Reading a minibinder's interface with phytanoyl-CoA dioxygenase

The target is a bacterial phytanoyl-CoA dioxygenase, possibly a single domain of the protein. Its binding site is built largely from loops, with some helix and strand, and mixes aromatic, aliphatic and charged side chains.

Target sequence: MRPDLGQRDLRFKPIDNSSPRKLTREQIDHYNEHGYIAPLDLFNEDEIAEQRAYFDVLLEKLMRTNDGRNQYAINCYQARCRGIWDLATHPKVLDYVQDILGPDIVCWATHYFCKLGQDELIVPWHQDGSYWGVTPARTVTVWLAIDDADEDNGAMKFLPGTHTMELLDWQEHEGPAALPQEIISTDKLGEPVYDVLKAGQFSLHADMLVHGSDANTSGRRRCGMTLRYFPPYVRRSCDFALDPIIARGTDPENYWQHNPRPDGDDLSPK

Starting binder, 74 residues: MKLTKEEIEEFGEELDEIMEKYGSMSMNEEYKEEIRKLAKKFGMSRKIALRIVMMAIFLNYDELDVTREVIKNS

The two are predicted to dock like this:
């Protein structure tokens, strides 16, 4: 059987950058060994407050439609929502991403992960790249804390070093959860590390890194913004429509159709 | 696995209705049971149906197109 979603290369390729501009050599070594870097500083209090206000406006607009979509449905709107497009192309973000990917950067997915207060649903241990129809596995995910994230409000948690294990077996999760699948037998994959971030900080993680989150048993909202980037030589392994942005540099082969900055915010269903 | 074009379209449309009813990333037992019943109706394994759901969640793409691709590659 094919690995799923067509032929894919899910092997992690270590980052070979001897002259990083924003990251340190030690942080790049950490990413290669453990599959993530956290925490990193990005935005000050005023800057992250503007991002939060924008998300709050989008969420209110979505909820007013009363069409059954919840807060997790603001997913892959980077071609339709001006503020998401602007964040995906933000120089402060891209300067860090360039240290991982090089000078040519495609943003191919964005997703607000807003875990509301008192949300008992967990996110089981999973690998993001398991579900992606792209090859090779070269995506770095920026996870920007819109709200503070800590162990009490359902911060992400990682299993370090698992990004090199390619596709792990999974099963249906028993009981309520945000996602229906979970990786089988994680007890021998080491101790989890919690992605504790103050609003305006962010983390980077590799596409095959095993991660999840506990329930938000607090009354505090935990919203994060994922921005997913790969170099332009990545290809579709399946025939999916995507809304890519050539965020920096060029796509020399003109494979990825660039989406221009939208005029406003369009949250109509995709 | 082999479904007709019409069966793929019907599965995708019915899955879309289920996902709209329960919302994204909100898997309770009732939601999972509706997905299981839908998979059974089309002779689809539970694991394949859950994979389609996961991909639709992460890609925010038409459930019909996701269904088509998953079945083609399964």

All structures and binding effects here come from computer models, with nothing measured. Binder residues are spelled out, while three-letter names always belong to the target. Each mutant is made from and compared with the parent, the best design so far, and its swaps are kept only if it becomes the new parent.

Q: Glutamate 20, in helix 1, has no steady target contact. Glutamate 69, in helix 4, lies along Cys238, Asp239 and Phe240, hydrogen-bonding to the Asp239 backbone despite their like charges. What follows from swapping glutamate 20 to phenylalanine and glutamate 69 to asparagine?

A: The pair is predicted to be harmful. Phenylalanine reaches Asp67 and Gly68, while asparagine keeps the hydrogen bond but leaves Phe240. Lost packing may outweigh relief from charge repulsion.

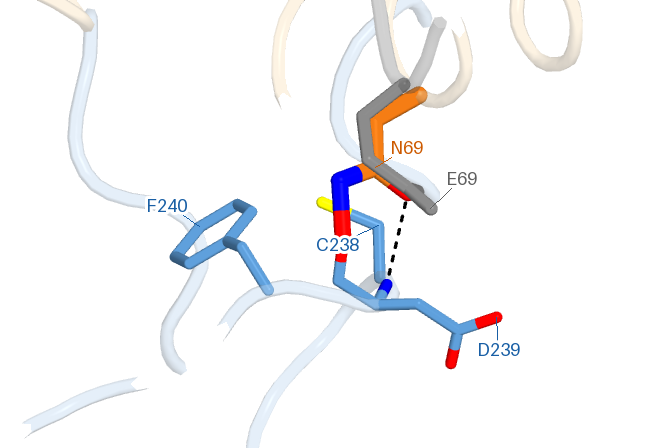
Glutamate 69 to asparagine beside Cys238, Asp239 and Phe240, with the old side chain gray, the new one orange and target residues blue. These views use one predicted model apiece and draw its polar contacts as dashes; the description keeps to bonds found in a majority of the models.

Q: Arginine 51, in helix 3, pairs with Asp4, touches Trp170 and bonds to the Ser130 backbone. Asparagine 60, in a loop, bonds to the Asn75 backbone and touches Lys270. What about arginine 51 to lysine with asparagine 60 to lysine?

A: This mutant is predicted to be harmful. The Asp4 salt bridge survives, but both backbone hydrogen bonds disappear, and lysine 60 brings positive charge toward Lys270. Either swap could be responsible.

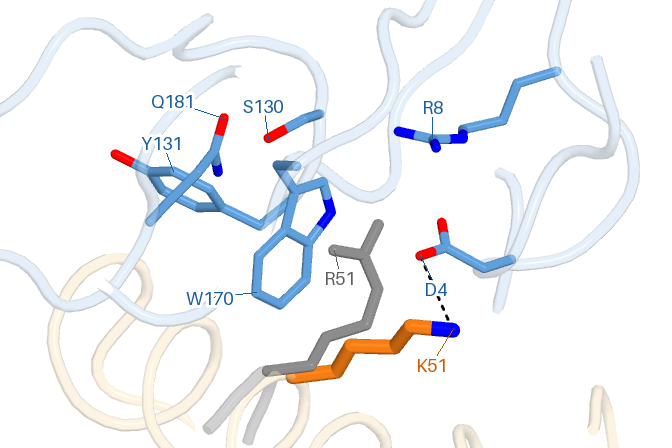
Arginine 51 to lysine near Asp4, Ser130 and Trp170.

Q: Arginine 46, in helix 3, forms a salt bridge with Glu172. Asparagine 73, in helix 4, touches Leu5 and bonds to the Gly6 backbone. How do arginine 46 to tyrosine and asparagine 73 to tyrosine fare?

A: They are predicted to be harmless but no improvement, so the parent stays. Tyrosine 73 trades its hydrogen bond for added packing on Cys238. Tyrosine 46 rests against Glu172, and a new salt bridge from lysine 32 may compensate for the lost one.

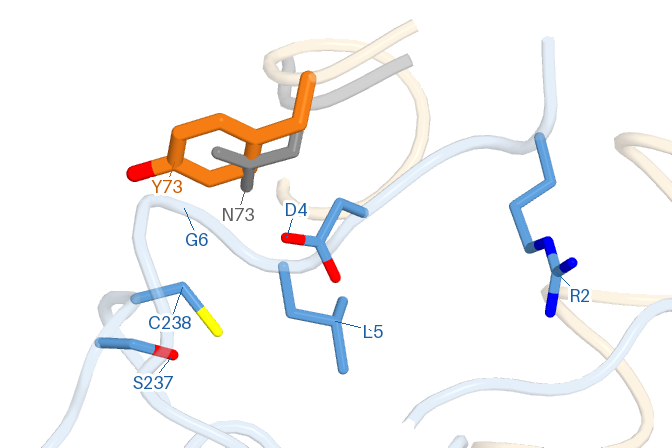
Asparagine 73 to tyrosine beside Leu5, Gly6 and Cys238.

Q: Suppose arginine 46 to tyrosine, at Glu172, accompanies asparagine 60 to aspartate, at Asn75 and Lys270. What then?

A: The combination is predicted to be harmful. Tyrosine hydrogen-bonds to Glu172, and aspartate pairs with Lys270 but loses the Asn75 backbone bond. Since tyrosine 46 was tolerated before, suspicion falls on aspartate, which lacks asparagine's hydrogen-donating amide.

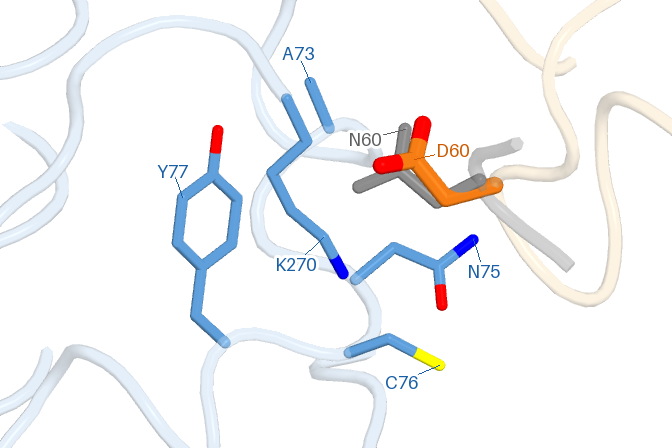
Asparagine 60 to aspartate near Asn75 and Lys270.

Q: Glutamate 20 lies off the interface, and arginine 46 pairs with Glu172. What comes of glutamate 20 to leucine with arginine 46 to glycine?

A: These swaps are predicted to be harmless, without earning a place in the parent. Leucine only grazes Asp67 to Arg69, and glycine has no lasting contact. Lysine 32 again pairs with Glu172, suggesting that arginine 46 is replaceable.

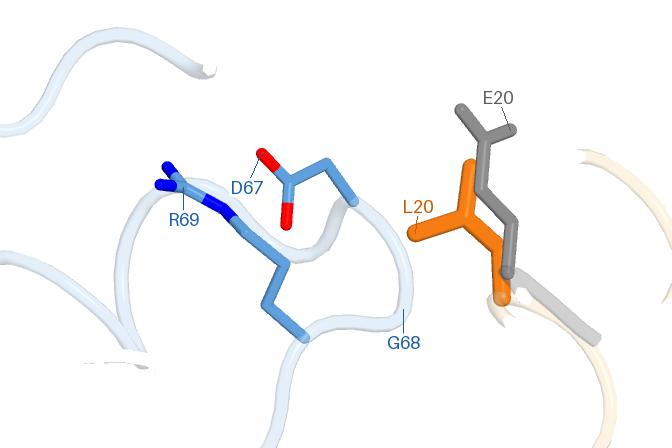
Glutamate 20 to leucine near Asp67, Gly68 and Arg69.

Q: Methionine 55, in helix 3, nestles against Leu5, Tyr131 and Phe240, and glutamate 69 sits by Asp239. What do methionine 55 to phenylalanine and glutamate 69 to arginine do?

A: Together they are predicted to be very harmful. Phenylalanine gains Asp4 but loses Phe240, while arginine leaves Cys238 and forms no salt bridge with Asp239. A rigid ring may fit poorly where flexible methionine sat, though neither swap is isolated.

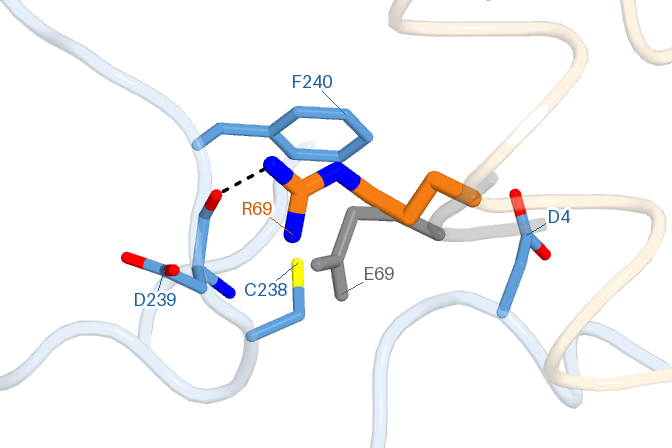
Glutamate 69 to arginine beside Cys238, Asp239 and Phe240.

Q: Consider methionine 55 to serine, at that same hydrophobic patch, with lysine 72 to methionine, a helix 4 position without steady contact. What is the effect?

A: It is predicted to be harmful. Serine bonds to the Tyr131 backbone but gives up methionine's packing, the likelier cause because methionine 72 remains off the target.

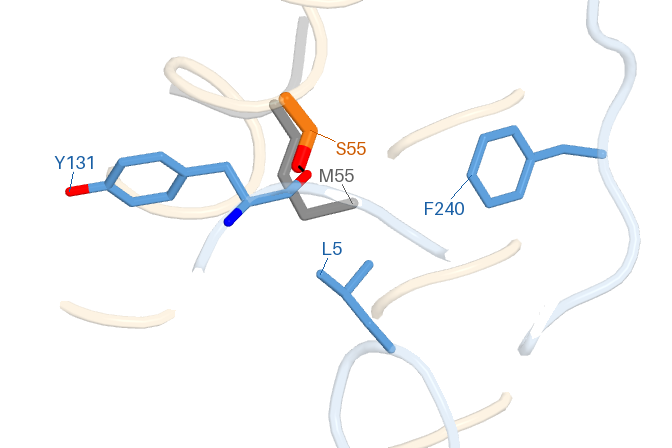
Methionine 55 to serine near Leu5, Tyr131 and Phe240.

Q: Methionine 25, in a loop, reaches Tyr72, Phe113, Ala178 and Leu179, while glutamate 69 bonds to Asp239. What about methionine 25 to alanine with glutamate 69 to valine?

A: The mutant is predicted to be harmful. Alanine retains only Tyr72, probably leaving a hydrophobic pocket underfilled. Valine touches Cys238 and Phe240, but the Asp239 backbone bond is gone, which may also matter.

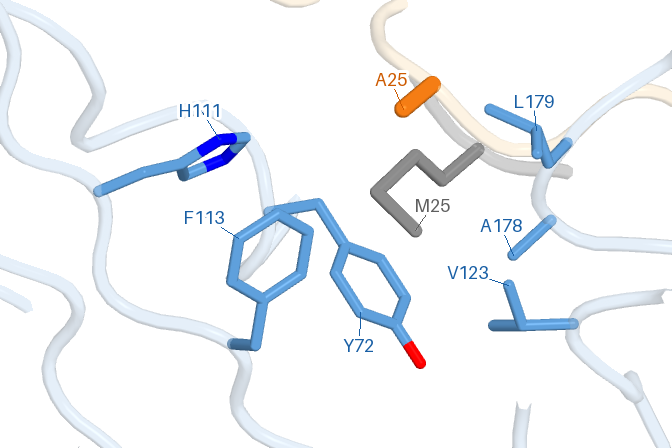
Methionine 25 to alanine among Tyr72, Phe113, Ala178 and Leu179.

Q: Leucine 59, in helix 3, rests on Trp108 and Phe240. Aspartate 65, in helix 4, has no steady contact. How do leucine 59 to alanine and aspartate 65 to glycine compare with the parent?

A: They are predicted to be severely harmful. Alanine merely brushes Trp132, and neighboring binder residues lose contacts with Asp239, Phe240 and Ala241. Leucine probably anchors this region, although glycine could also loosen helix 4.

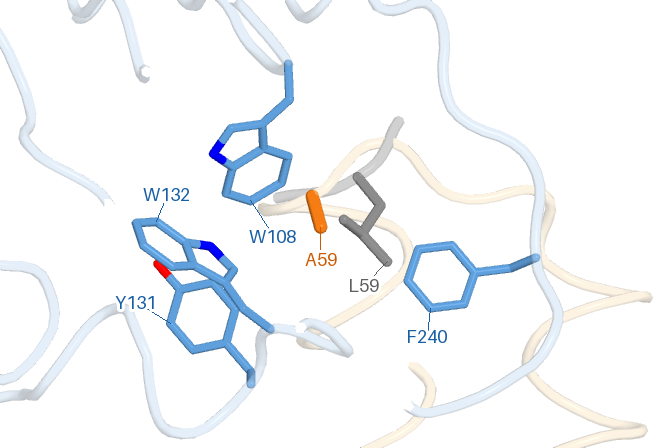
Leucine 59 to alanine near Trp108, Trp132 and Phe240.

Q: In the binder's loop, serine 24 bonds through its backbone to Asn70, and methionine 27 does so to Ala177 while touching Leu179 and Pro180. Asparagine 73 meets Leu5 and Gly6. What follows from serine 24 to leucine, methionine 27 to tyrosine and asparagine 73 to tyrosine?

A: The trio is predicted to be helpful and becomes the parent. Both loop backbone bonds persist, leucine adds packing on Tyr72 and Ala73, tyrosine 27 hydrogen-bonds to Glu172, and tyrosine 73 reaches Cys238. That last swap appeared earlier in a neutral mutant, so the loop swaps are the likelier contributors.

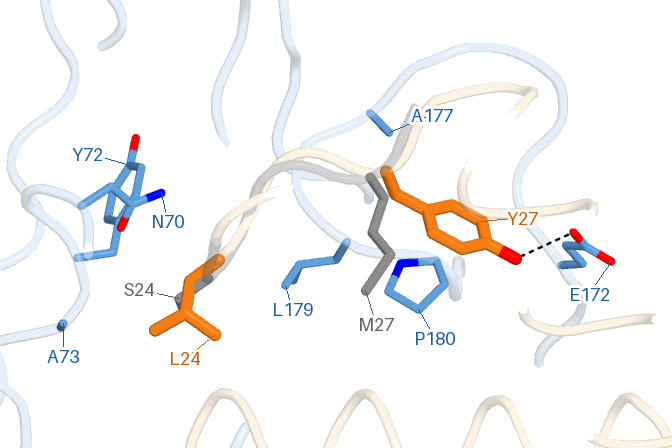
Serine 24 to leucine and methionine 27 to tyrosine near Tyr72, Ala73, Glu172 and Leu179.

Q: Asparagine 28, in the same loop, grazes Pro176, arginine 46 pairs with Glu172, and aspartate 65 now skims Phe240. What about asparagine 28 to isoleucine, arginine 46 to proline and aspartate 65 to phenylalanine?

A: This set is predicted to be very harmful. The binder has no reliable modelled placement, so contacts cannot explain the result. Proline might distort helix 3, or branched isoleucine might strain the loop.

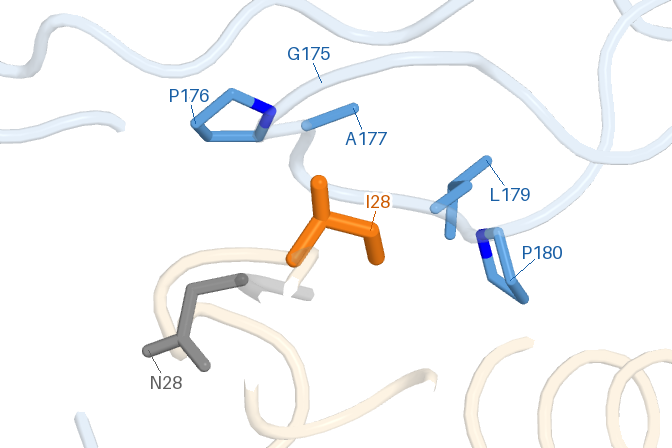
Asparagine 28 to isoleucine, laid onto the parent's pose near Gly175, Pro176 and Ala177.

Q: Lysine 32, in helix 2, bonds to the His173 and Gly175 backbones. Phenylalanine 58, in helix 3, touches Phe113 and Leu179 and has a backbone bond to Asn75. What do lysine 32 to methionine and phenylalanine 58 to isoleucine do?

A: They are predicted to be harmless, with no gain, and the parent stands. Isoleucine has no steady contact, while methionine settles against Glu172 and Pro180. Gains and losses may cancel.

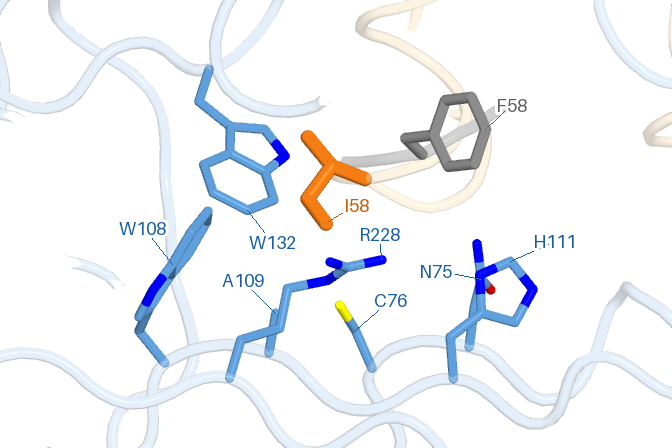
Phenylalanine 58 to isoleucine near Asn75, Trp108 and His111.

Q: Tyrosine 27 contacts Glu172, Ala177, Leu179 and Pro180. Arginine 36, in helix 2, pairs with Glu172, and isoleucine 57, in helix 3, touches Leu179. What results from tyrosine 27 to asparagine, arginine 36 to lysine and isoleucine 57 to phenylalanine?

A: The result is predicted to be harmful. Asparagine moves to Gly175 and Pro176, lysine loses the salt bridge, and phenylalanine meets Tyr72 and His111. Leucine 24 and methionine 25 also lose packing, suggesting that the loop is unseated.

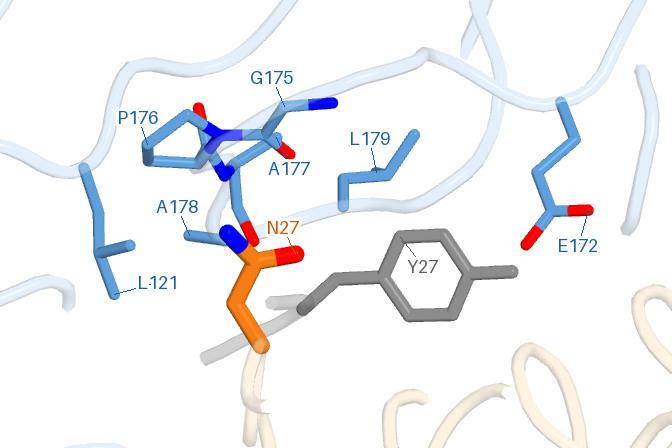
Tyrosine 27 to asparagine near Glu172, Gly175, Pro176 and Leu179.

Q: Asparagine 28 lies at the edge of Pro176, and leucine 50, in helix 3, sits against Trp170, Glu172 and Pro180. How do asparagine 28 to tyrosine and leucine 50 to glutamine fare?

A: The pair is predicted to be strongly harmful, and no trustworthy arrangement of the complex emerges. Polar glutamine may suit Trp170 and Pro180 poorly. However, both mutants that replace asparagine 28 lack a clear pose, so it may help shape the loop.

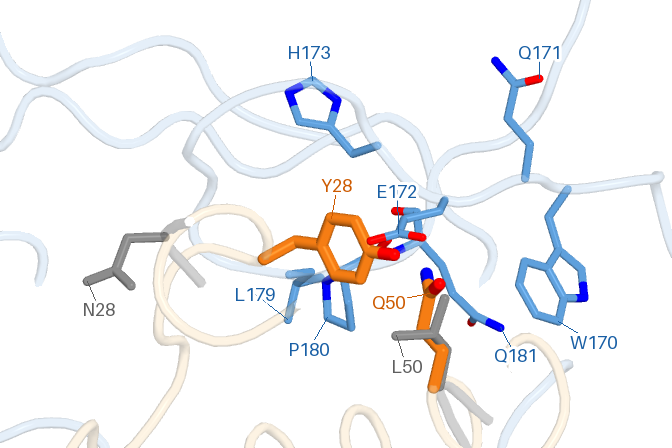
Leucine 50 to glutamine and asparagine 28 to tyrosine, laid onto the parent's pose near Trp170, Glu172 and Pro180.

Q: Methionine 25 occupies the pocket by Tyr72 and Phe113, and leucine 50 covers Trp170 and Pro180. What about methionine 25 to phenylalanine with leucine 50 to tyrosine?

A: This mutant is predicted to be helpful, and both swaps carry forward. Phenylalanine keeps methionine's partners and adds His111. Tyrosine preserves leucine's packing and takes over the Glu172 hydrogen bond from tyrosine 27. Both rings plausibly fill their sites better, but the credit cannot be divided.

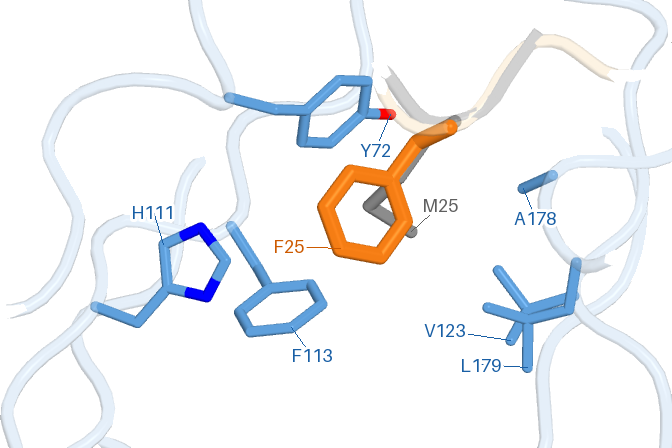
Methionine 25 to phenylalanine among Tyr72, His111, Phe113 and Leu179.

Q: Phenylalanine 25 now sits in that pocket, while glutamate 29, in helix 2, has no steady contact. What follows from phenylalanine 25 to glycine and glutamate 29 to serine?

A: The swaps are predicted to be very harmful. Glycine only brushes Leu121, Ala177 and Ala178, and serine stays off the target. As with alanine, an emptied pocket is the likely cause.

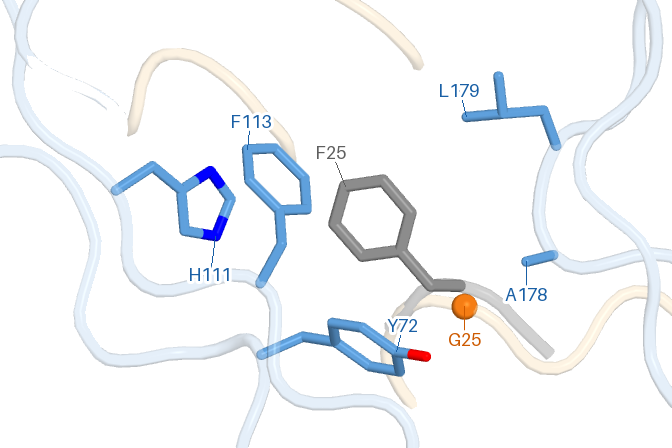
Phenylalanine 25 to glycine near Tyr72, His111 and Phe113.

Q: Glutamate 13, in helix 1, lies off the interface, asparagine 60 bonds to Asn75, and tyrosine 73 covers Leu5, Gly6 and Cys238. What do glutamate 13 to arginine, asparagine 60 to aspartate and tyrosine 73 to asparagine do?

A: They are predicted to be harmful. Arginine stays away from the target, aspartate again loses the Asn75 backbone bond, and asparagine 73 makes only glancing contact. Either interface loss could account for it.

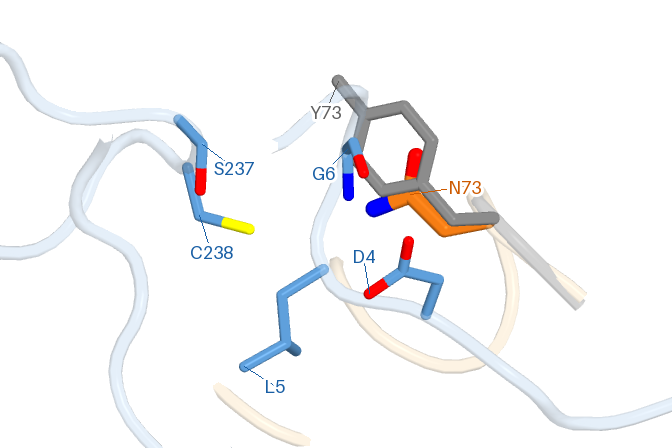
Tyrosine 73 to asparagine beside Leu5, Gly6 and Cys238.

The best design carries leucine 24, phenylalanine 25, tyrosine 27, tyrosine 50 and tyrosine 73. It is predicted to be far better than the start, and its interface is modelled with confidence.

Final sequence: MKLTKEEIEEFGEELDEIMEKYGLFSYNEEYKEEIRKLAKKFGMSRKIAYRIVMMAIFLNYDELDVTREVIKYS

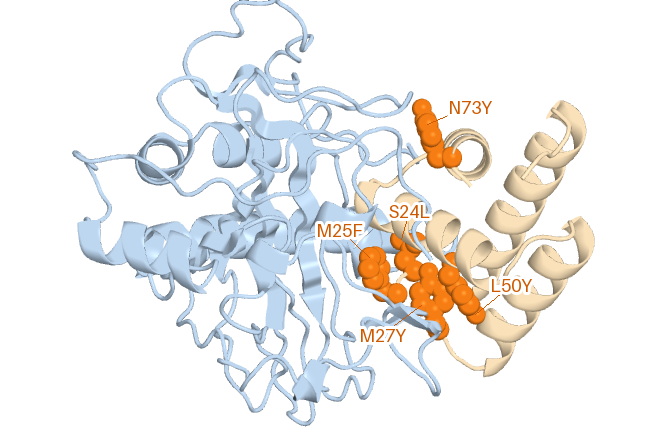
The whole final complex, with the target pale blue, the binder pale orange and side chains that differ from the start as orange spheres.

For this target, the predictions favor a binder loop with bulky hydrophobic side chains: leucine 24 against Tyr72, phenylalanine 25 by His111 and Phe113, and tyrosine 27 over Leu179 and Pro180. On helix 3, they favor tyrosine 50 between Trp170 and Glu172, flexible methionine 55 at Leu5 and Tyr131, and leucine 59 against Trp108 and Phe240. Arginine 51, asparagine 60 and glutamate 69 seem worth keeping for their hydrogen bonds to the target's backbone, while position 46 is more forgiving.

The predictions disfavor small residues at 25, 55 and 59, charge at 60, proline at 46 and replacing asparagine 28. Because every mutant combines swaps, each single-position preference remains an inference.